The target is regulatory protein RecX from Pseudomonadota.

Target sequence: MEVKPSDIRLAGMDLLARREHSSKEIVTKLKRRFGKRLEGDDLIHDVVDQLVNEGLLSDERYAESMARQLVNRGSGPSKVAYELRQKGCDPDVALSDAFPDGVDWFAVAEEVFDRKFGARAMPEEWDLRQKERAKRGRFMASRGFAPSHFMHLLEASSEE

Starting minibinder: MEMTEEERIERAYREIAREVSKRFPGVDLRAAIRILKREYRRWKRGERLSEESLEELKRLLERS

Here is the predicted structure of the unmutated complex.
């Protein structure tokens, strides 16, 4: 049973009718669905190029929306970059499009820190305080923040 | 060089798709994509791209 270009296009349009996608996502999903019935990837790429040319598929729209969502959910810069690159997007362009005035990563980090730790005072005992400080630092790093974004939050806890 | 009727229809379809993508972000774009997909399917089944579908897309464009 032969796969026609129209079969591929209809499947791609089904995906786009549900939500925005990156070009990489669409290619991956179309290869998963049709790839074993095709000789190579040329037909899939031709269809994807048509959808891009028509503007129905836009990496720029997708990347901007994803960057905005990631920052608003409290992701630090290295996590934002990692997630966007996984989708085949340029994180610097996406962030510039989503936040033309830039992102205040210190403010984002403080909000994330306060949401996670704001209800718990640091231990007063030195040993326990050092262990909690390290735990909080690892959490902030795992969210994609650099030490410079949150180190002051680790040191200022007793003055809250 | 003179275009066939099929080439003219395909070009018109692609131009409408480009205009839709410029005019409609988000939910409205998804609705327009469903209409474009429906008419593409009909066209590839041997049905001609109808004036009704073009008018529906034009109405959607005029509402926004």
């Amino acid at each position: 049973m032969e796969v026609k270009p129209s079969d591929i296009r209809l499947a791609g349009m089904d995906l786009l009718a549900r939500r925005e996608h990156s070009s990489k996502e669409i290619v991956t999903k179309l290869k998963r669905r049709f790839g074993k019935r095709l000789e190579g990837d040329d037909l899939i790429h031709d269809v994807v190029d048509q959808l891009v040319n028509e503007g129905l598929l836009s990496d720029e729209r997708y990347a901007e929306s994803m960057a905005r969502q990631l920052v608003n959910r409290g992701s630090g810069p290295s996590k934002v970059a990692y997630e966007l690159r996984q989708k085949g997007c340029d994180p610097d362009v996406a962030l510039s499009d989503a936040f033309p005035d830039g992102v205040d990563w210190f403010a984002v980090a403080e909000e994330v820190f306060d949401r996670k730790f704001g209800a718990r005072a640091m231990p007063e005992e030195w040993d326990l305080r050092q262990k909690e400080r390290a735990k909080r630092g690892r959490f902030m790093a795992s969210r994609g923040f650099a030490p410079s974004h949150f180190m002051h939050l680790l040191e200022a806890s007793s003055e809250e | 060089m003179e275009m066939t009727e099929e080439e003219r229809i395909e070009r018109a379809y692609r131009e409408i798709a480009r205009e839709v993508s410029k005019r409609f972000p988000g939910v409205d774009l998804r609705a327009a994509i469903r209409i474009l997909k429906r008419e593409y399917r009909r066209w590839k089944r041997g049905e001609r791209l109808s004036e009704e579908s073009l008018e529906e897309l034009k109405r959607l464009l005029e509402r926004s």

All structures and outcomes here come from computational prediction and may differ from real binding.

What the P25R variant does to predicted binding, relative to the starting design, is improve it. The binder's loop proline makes no lasting contact, whereas arginine lies against target R61. Both are positively charged, so the added contact only partly explains the gain. This variant becomes the template.

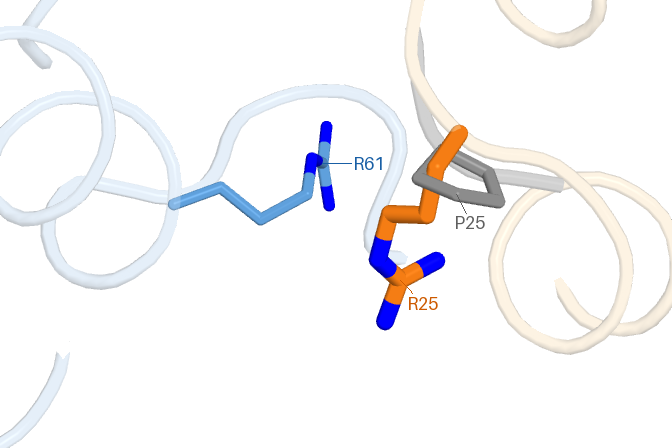
P25R beside target R61, with the old side chain in gray, the new one in orange and target residues in blue. Dashes in these pictures mark polar contacts in a single prediction; some don't hold up in repeat predictions, and the text doesn't count them.

R14E looks like a non-event for predicted binding. In the binder's first helix, R14 hydrogen-bonds to target Q50 and forms a salt bridge with E54. Glutamate gives up both and puts a negative charge beside E54, though it also removes a like-charge pairing with target R9. Those bonds appear dispensable, and the template stays.

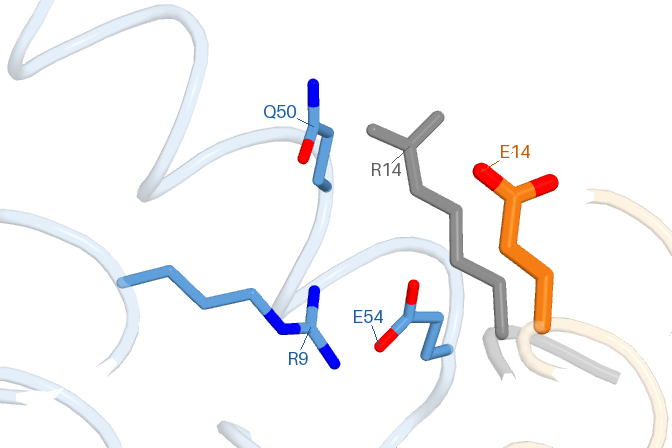
R14E with target R9, Q50 and E54.

A17V+S21G+K37I is a predicted gain for binding. In the first helix, valine keeps alanine's contacts with target E54 and L56, while glycine gives up serine's hydrogen bond to the E54 backbone. In the second, isoleucine still rests against target M13 and D14 but lacks lysine's salt bridge to D14. Binder L36 now reaches target L56. Closer nonpolar packing may outweigh the lost polar bonds, though no single change can be credited. All three join the template.

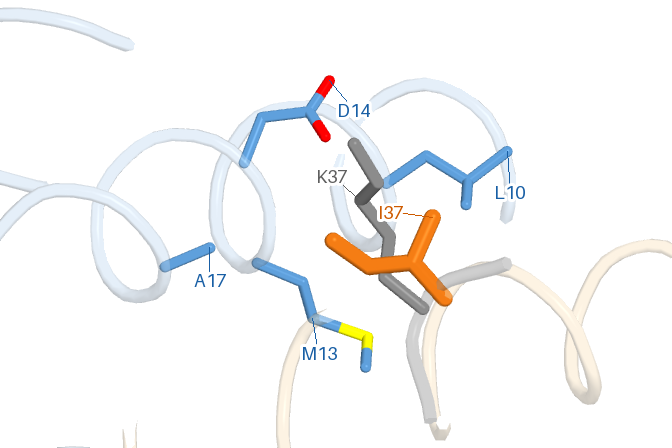
K37I with target L10, M13, D14 and A17.

With L29N+R34T+Y40H, the binder is predicted to underperform the template by far. In the template, these second-helix residues span the site: L29 grazes target E20, L56 and R61, R34 hydrogen-bonds to the backbone of target A17, and Y40 covers target S6, R9 and L10. The variant cannot be placed reliably on the target, so its new contacts are unknown.

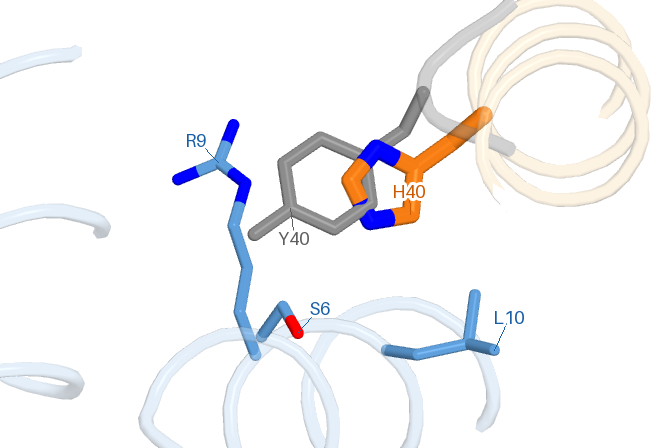
Y40H with target S6, R9 and L10.

For R30Q+I33M+R41I, the modelled result is a large loss of binding relative to the template. Glutamine keeps contact with target A17 but loses target R18. Methionine meets the same target residues as I33 (M13, L16, A17 and L56), and isoleucine at 41 still touches L10. Binder L36 parts from L56. Flexible methionine may fit this nonpolar patch less snugly, but the contacts do not identify a cause.

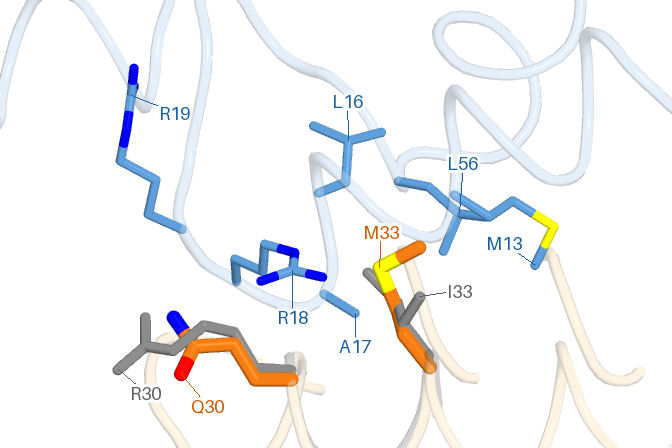
I33M and R30Q with target M13, L16, A17, R18, R19 and L56.

Swapped into the template, E6S+R25P+I37K is expected to impair binding severely. Binder position 6 has no lasting contact either way, and the other changes restore starting residues. Proline only brushes target R61, and lysine recovers the salt bridge to D14. The loss suggests that R25, I37 or both matter more than that bridge.

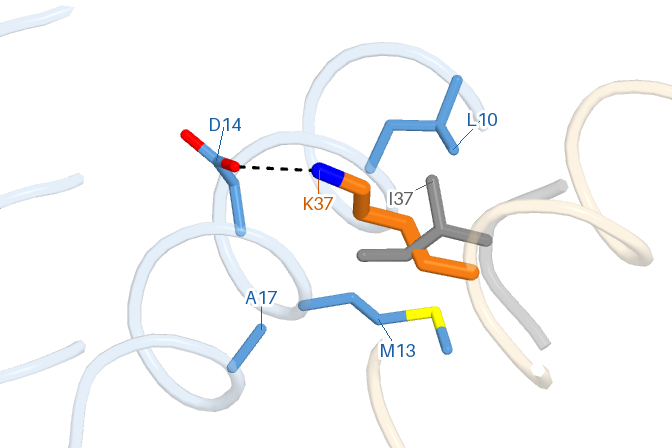
I37K with target L10, M13, D14 and A17.

What G21R does to predicted binding is reduce it sharply. Binder G21 sits lightly against target E54, G55 and L56, and with arginine there no dependable binding arrangement emerges. A long side chain probably has no room where the first helix passes this target loop.

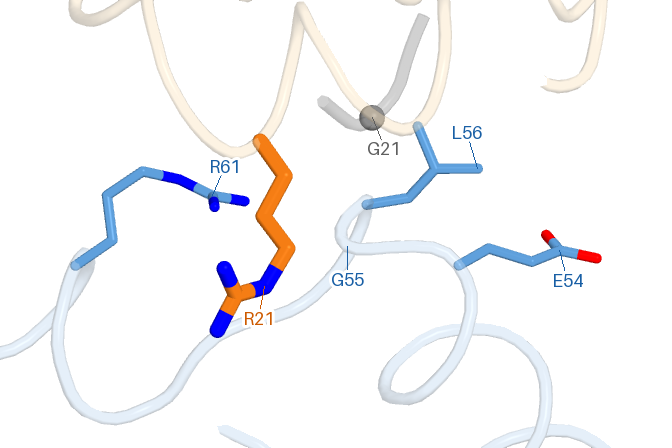
G21R with target E54, G55, L56 and R61.

L29E+R30W+Y40E comes out as a large loss for predicted binding, leaving the binder's placement uncertain. It puts an acid where L29 approaches target E20 and L56, a bulky ring where R30 meets target A17 and R18, and another acid where Y40 covers target L10. Charge beside nonpolar surface could be costly, but the effects cannot be separated.

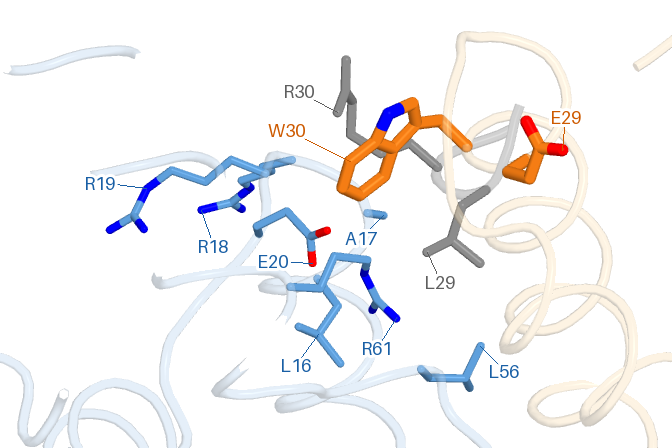
R30W and L29E with target L16, A17, R18, R19, E20, L56 and R61.

R30M+R34E+L36I is a major predicted loss for binding. Methionine drops the contact with target R18. Glutamate still touches target A17 but cannot donate arginine's hydrogen bond to its backbone. Isoleucine, branched nearer the main chain than leucine, leaves target L56 and only skims M13. New polar bonds from binder R41 to target D14 and binder K44 to target S6 apparently do not compensate.

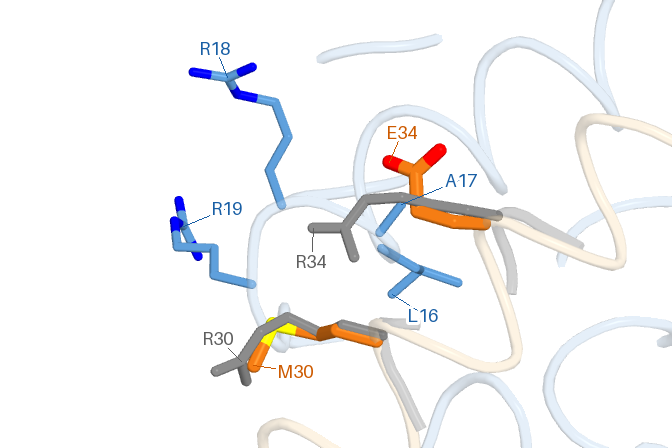
R30M and R34E with target L16, A17, R18 and R19.

With L29K, the binder is expected to underperform the template. Leucine makes only glancing contact, whereas lysine forms a salt bridge with target E20, hydrogen-bonds to the L56 backbone and lies against that residue. It also sits near positive target R61. Repulsion and the cost of shielding a charge from water may outweigh the new bonds.

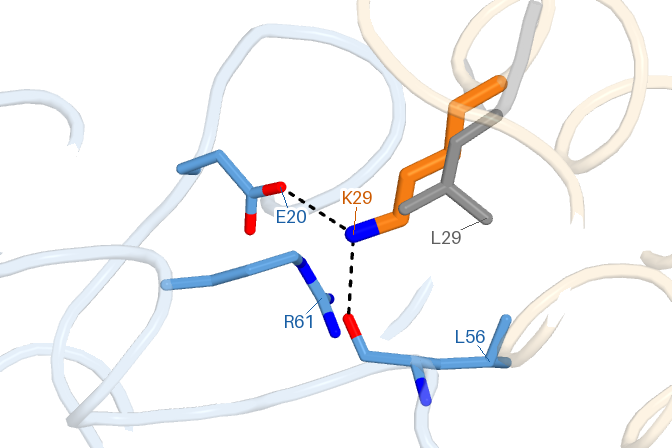
L29K with target E20, L56 and R61.

For Y13Q, the result is a loss of predicted binding relative to the template. The binder's first-helix tyrosine just reaches target R9 and M13, and glutamine holds no lasting contact. So light a touch hardly explains the loss, though the ring might also support the binder's own fold.

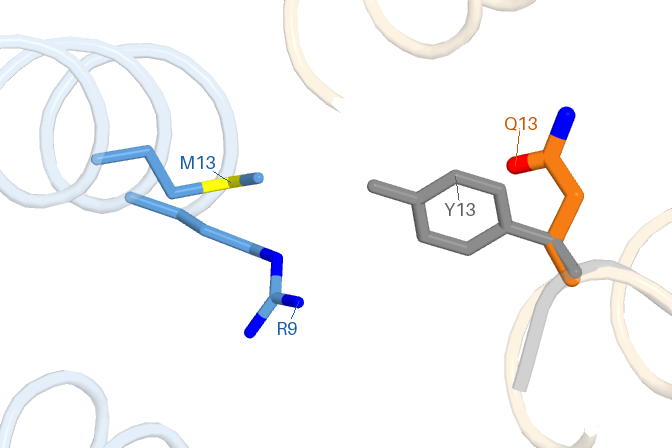
Y13Q with target R9 and M13.

Placed in the template, R14Y+V17L+R18Q greatly impairs modelled binding. Binder R14 and R18 only graze target E54 by now; tyrosine makes no lasting contact, and glutamine brushes target N53. Leucine keeps valine's partners, target E54 and L56. Its extra bulk may crowd the first helix away from the target, but this change is never tested alone.

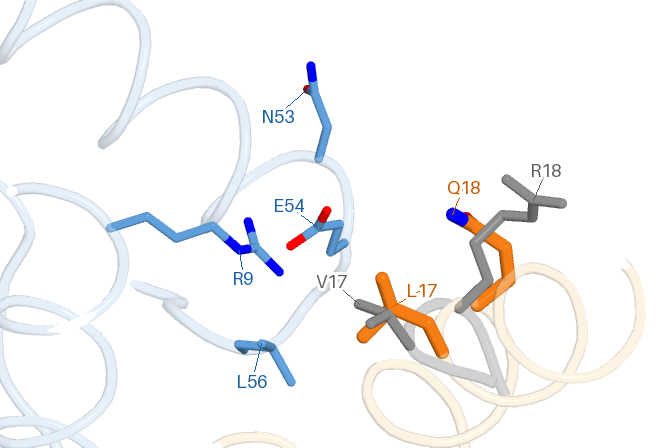
V17L and R18Q with target R9, N53, E54 and L56.

What R41K does to predicted binding is essentially nothing. Both binder side chains lie against target L10, and each offers a long carbon stem with a positive tip, which seems to suffice. The template keeps arginine.

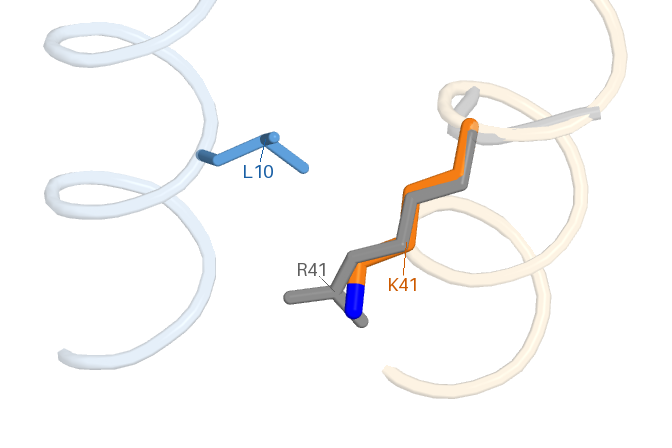
R41K with target L10.

Y40W reads as a loss for predicted binding. Tyrosine covers target S6, R9 and L10, while tryptophan retains only L10. Binder R41 also loses L10, and binder L36 moves from target L56 to M13. The larger ring seems to disturb how the second helix sits.

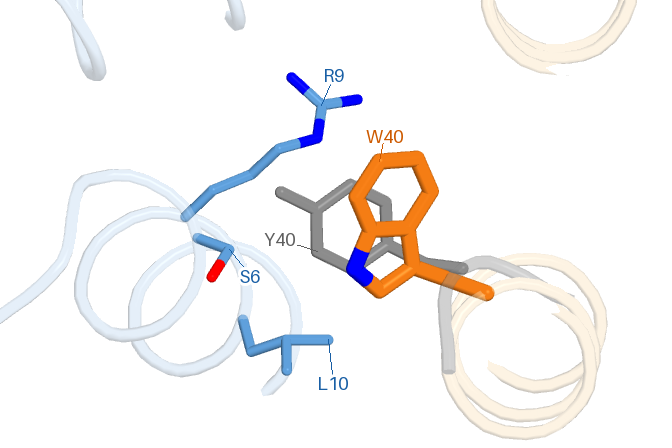
Y40W with target S6, R9 and L10.

R25S+R30F+I37L is a predicted loss for binding. Serine scarcely reaches target R61. Phenylalanine keeps target A17 and trades target R18 for R19 and E20, while leucine adds L10 to the M13 and D14 contacts. Binder R41 and K44 gain salt bridges to target D14 and D7, but binder L36 leaves L56. The additions evidently do not make up for what is given up.

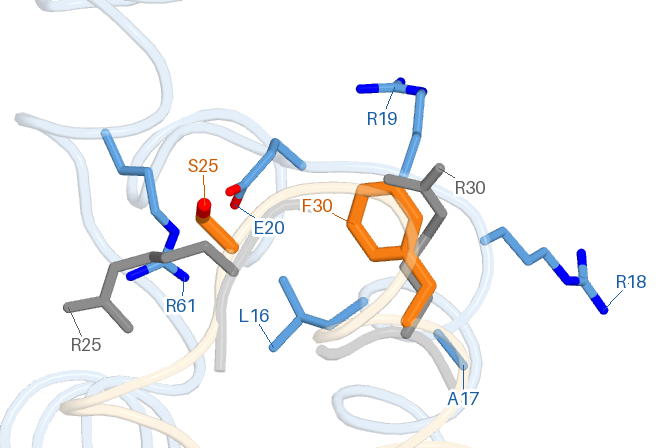
R30F and R25S with target L16, A17, R18, R19, E20 and R61.

With R18I, the binder is predicted to perform like the template. Arginine and isoleucine both make only marginal contact with target E54, so this first-helix position appears not to need its charge. The change is not carried forward.

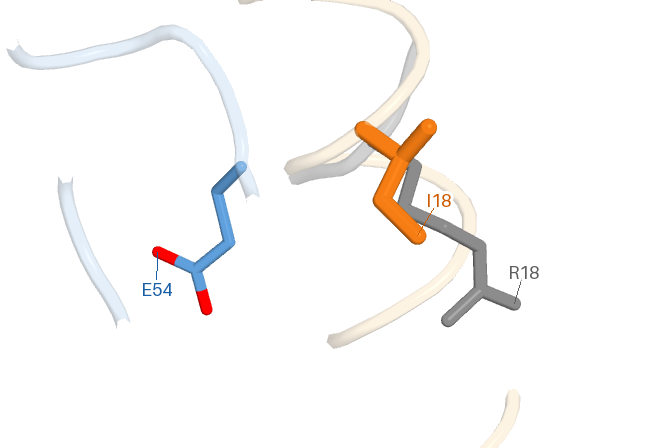
R18I with target E54.

For V20A+R25E+R34N, the computed result is a steep drop in binding from the template. Alanine loses valine's light touch on target L56, and binder L36 loses L56 too. Asparagine lacks arginine's hydrogen bond to the backbone of target A17. Glutamate still lies against target R61 and now complements its charge, but any benefit is hidden in the combined loss.

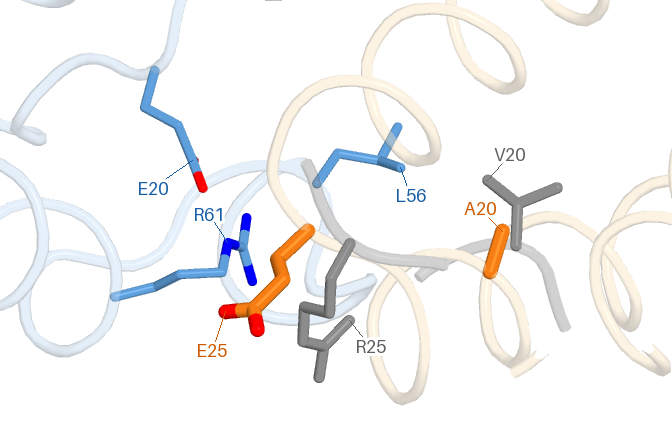
R25E and V20A with target E20, L56 and R61.

Swapped into the template, G21Y is expected to impair binding heavily. A bulky ring replaces the glycine beside target E54, G55 and L56, and the variant finds no reliable placement. Arginine has the same effect despite its different chemistry, which points to size as the problem.

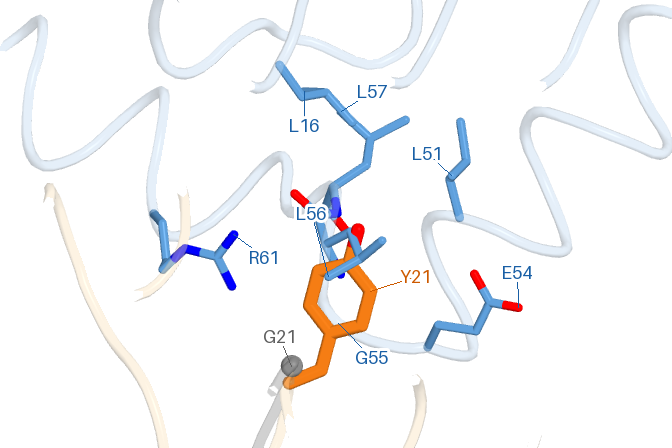
G21Y, laid onto the template's pose, with target L16, L51, E54, G55, L56, L57 and R61.

The best design overall is the starting binder with A17V+S21G+P25R+K37I. It has a confidently modelled interface and is predicted to bind far better than the start.

Final sequence: MEMTEEERIERAYREIVREVGKRFRGVDLRAAIRILIREYRRWKRGERLSEESLEELKRLLERS

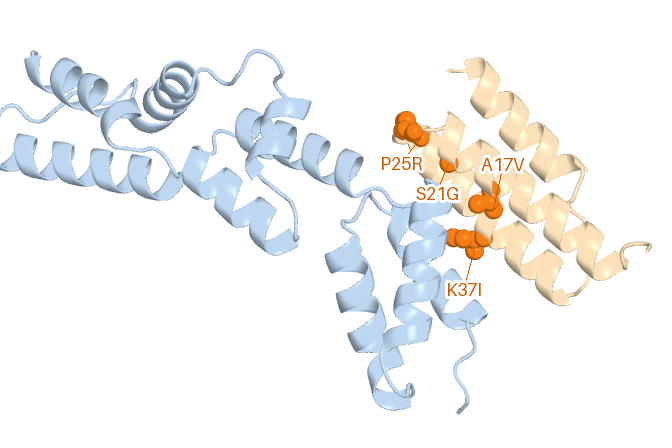
The final complex, with the target in pale blue, the binder in pale orange and side chains that differ from the start as orange spheres.

On RecX, the predictions favor well-fitted nonpolar side chains over target M13, L16, A17 and L56, supplied by binder V17, I33, L36 and I37. They favor a very small residue at binder position 21, tyrosine over tryptophan at 40, and retaining binder Y13 and L29. Arginine is favored over proline at 25, beside target R61. Binder R30 and R34, both at target A17, are worth keeping, although they are only ever replaced alongside other changes. Binder positions 14 and 18 tolerate some substitution, and 41 takes arginine or lysine against target L10.

The things to avoid are bulk at binder position 21, a larger ring at 40 and lysine at 29. Salt bridges alone are a poor guide, since several variants gain them and are still predicted to bind worse.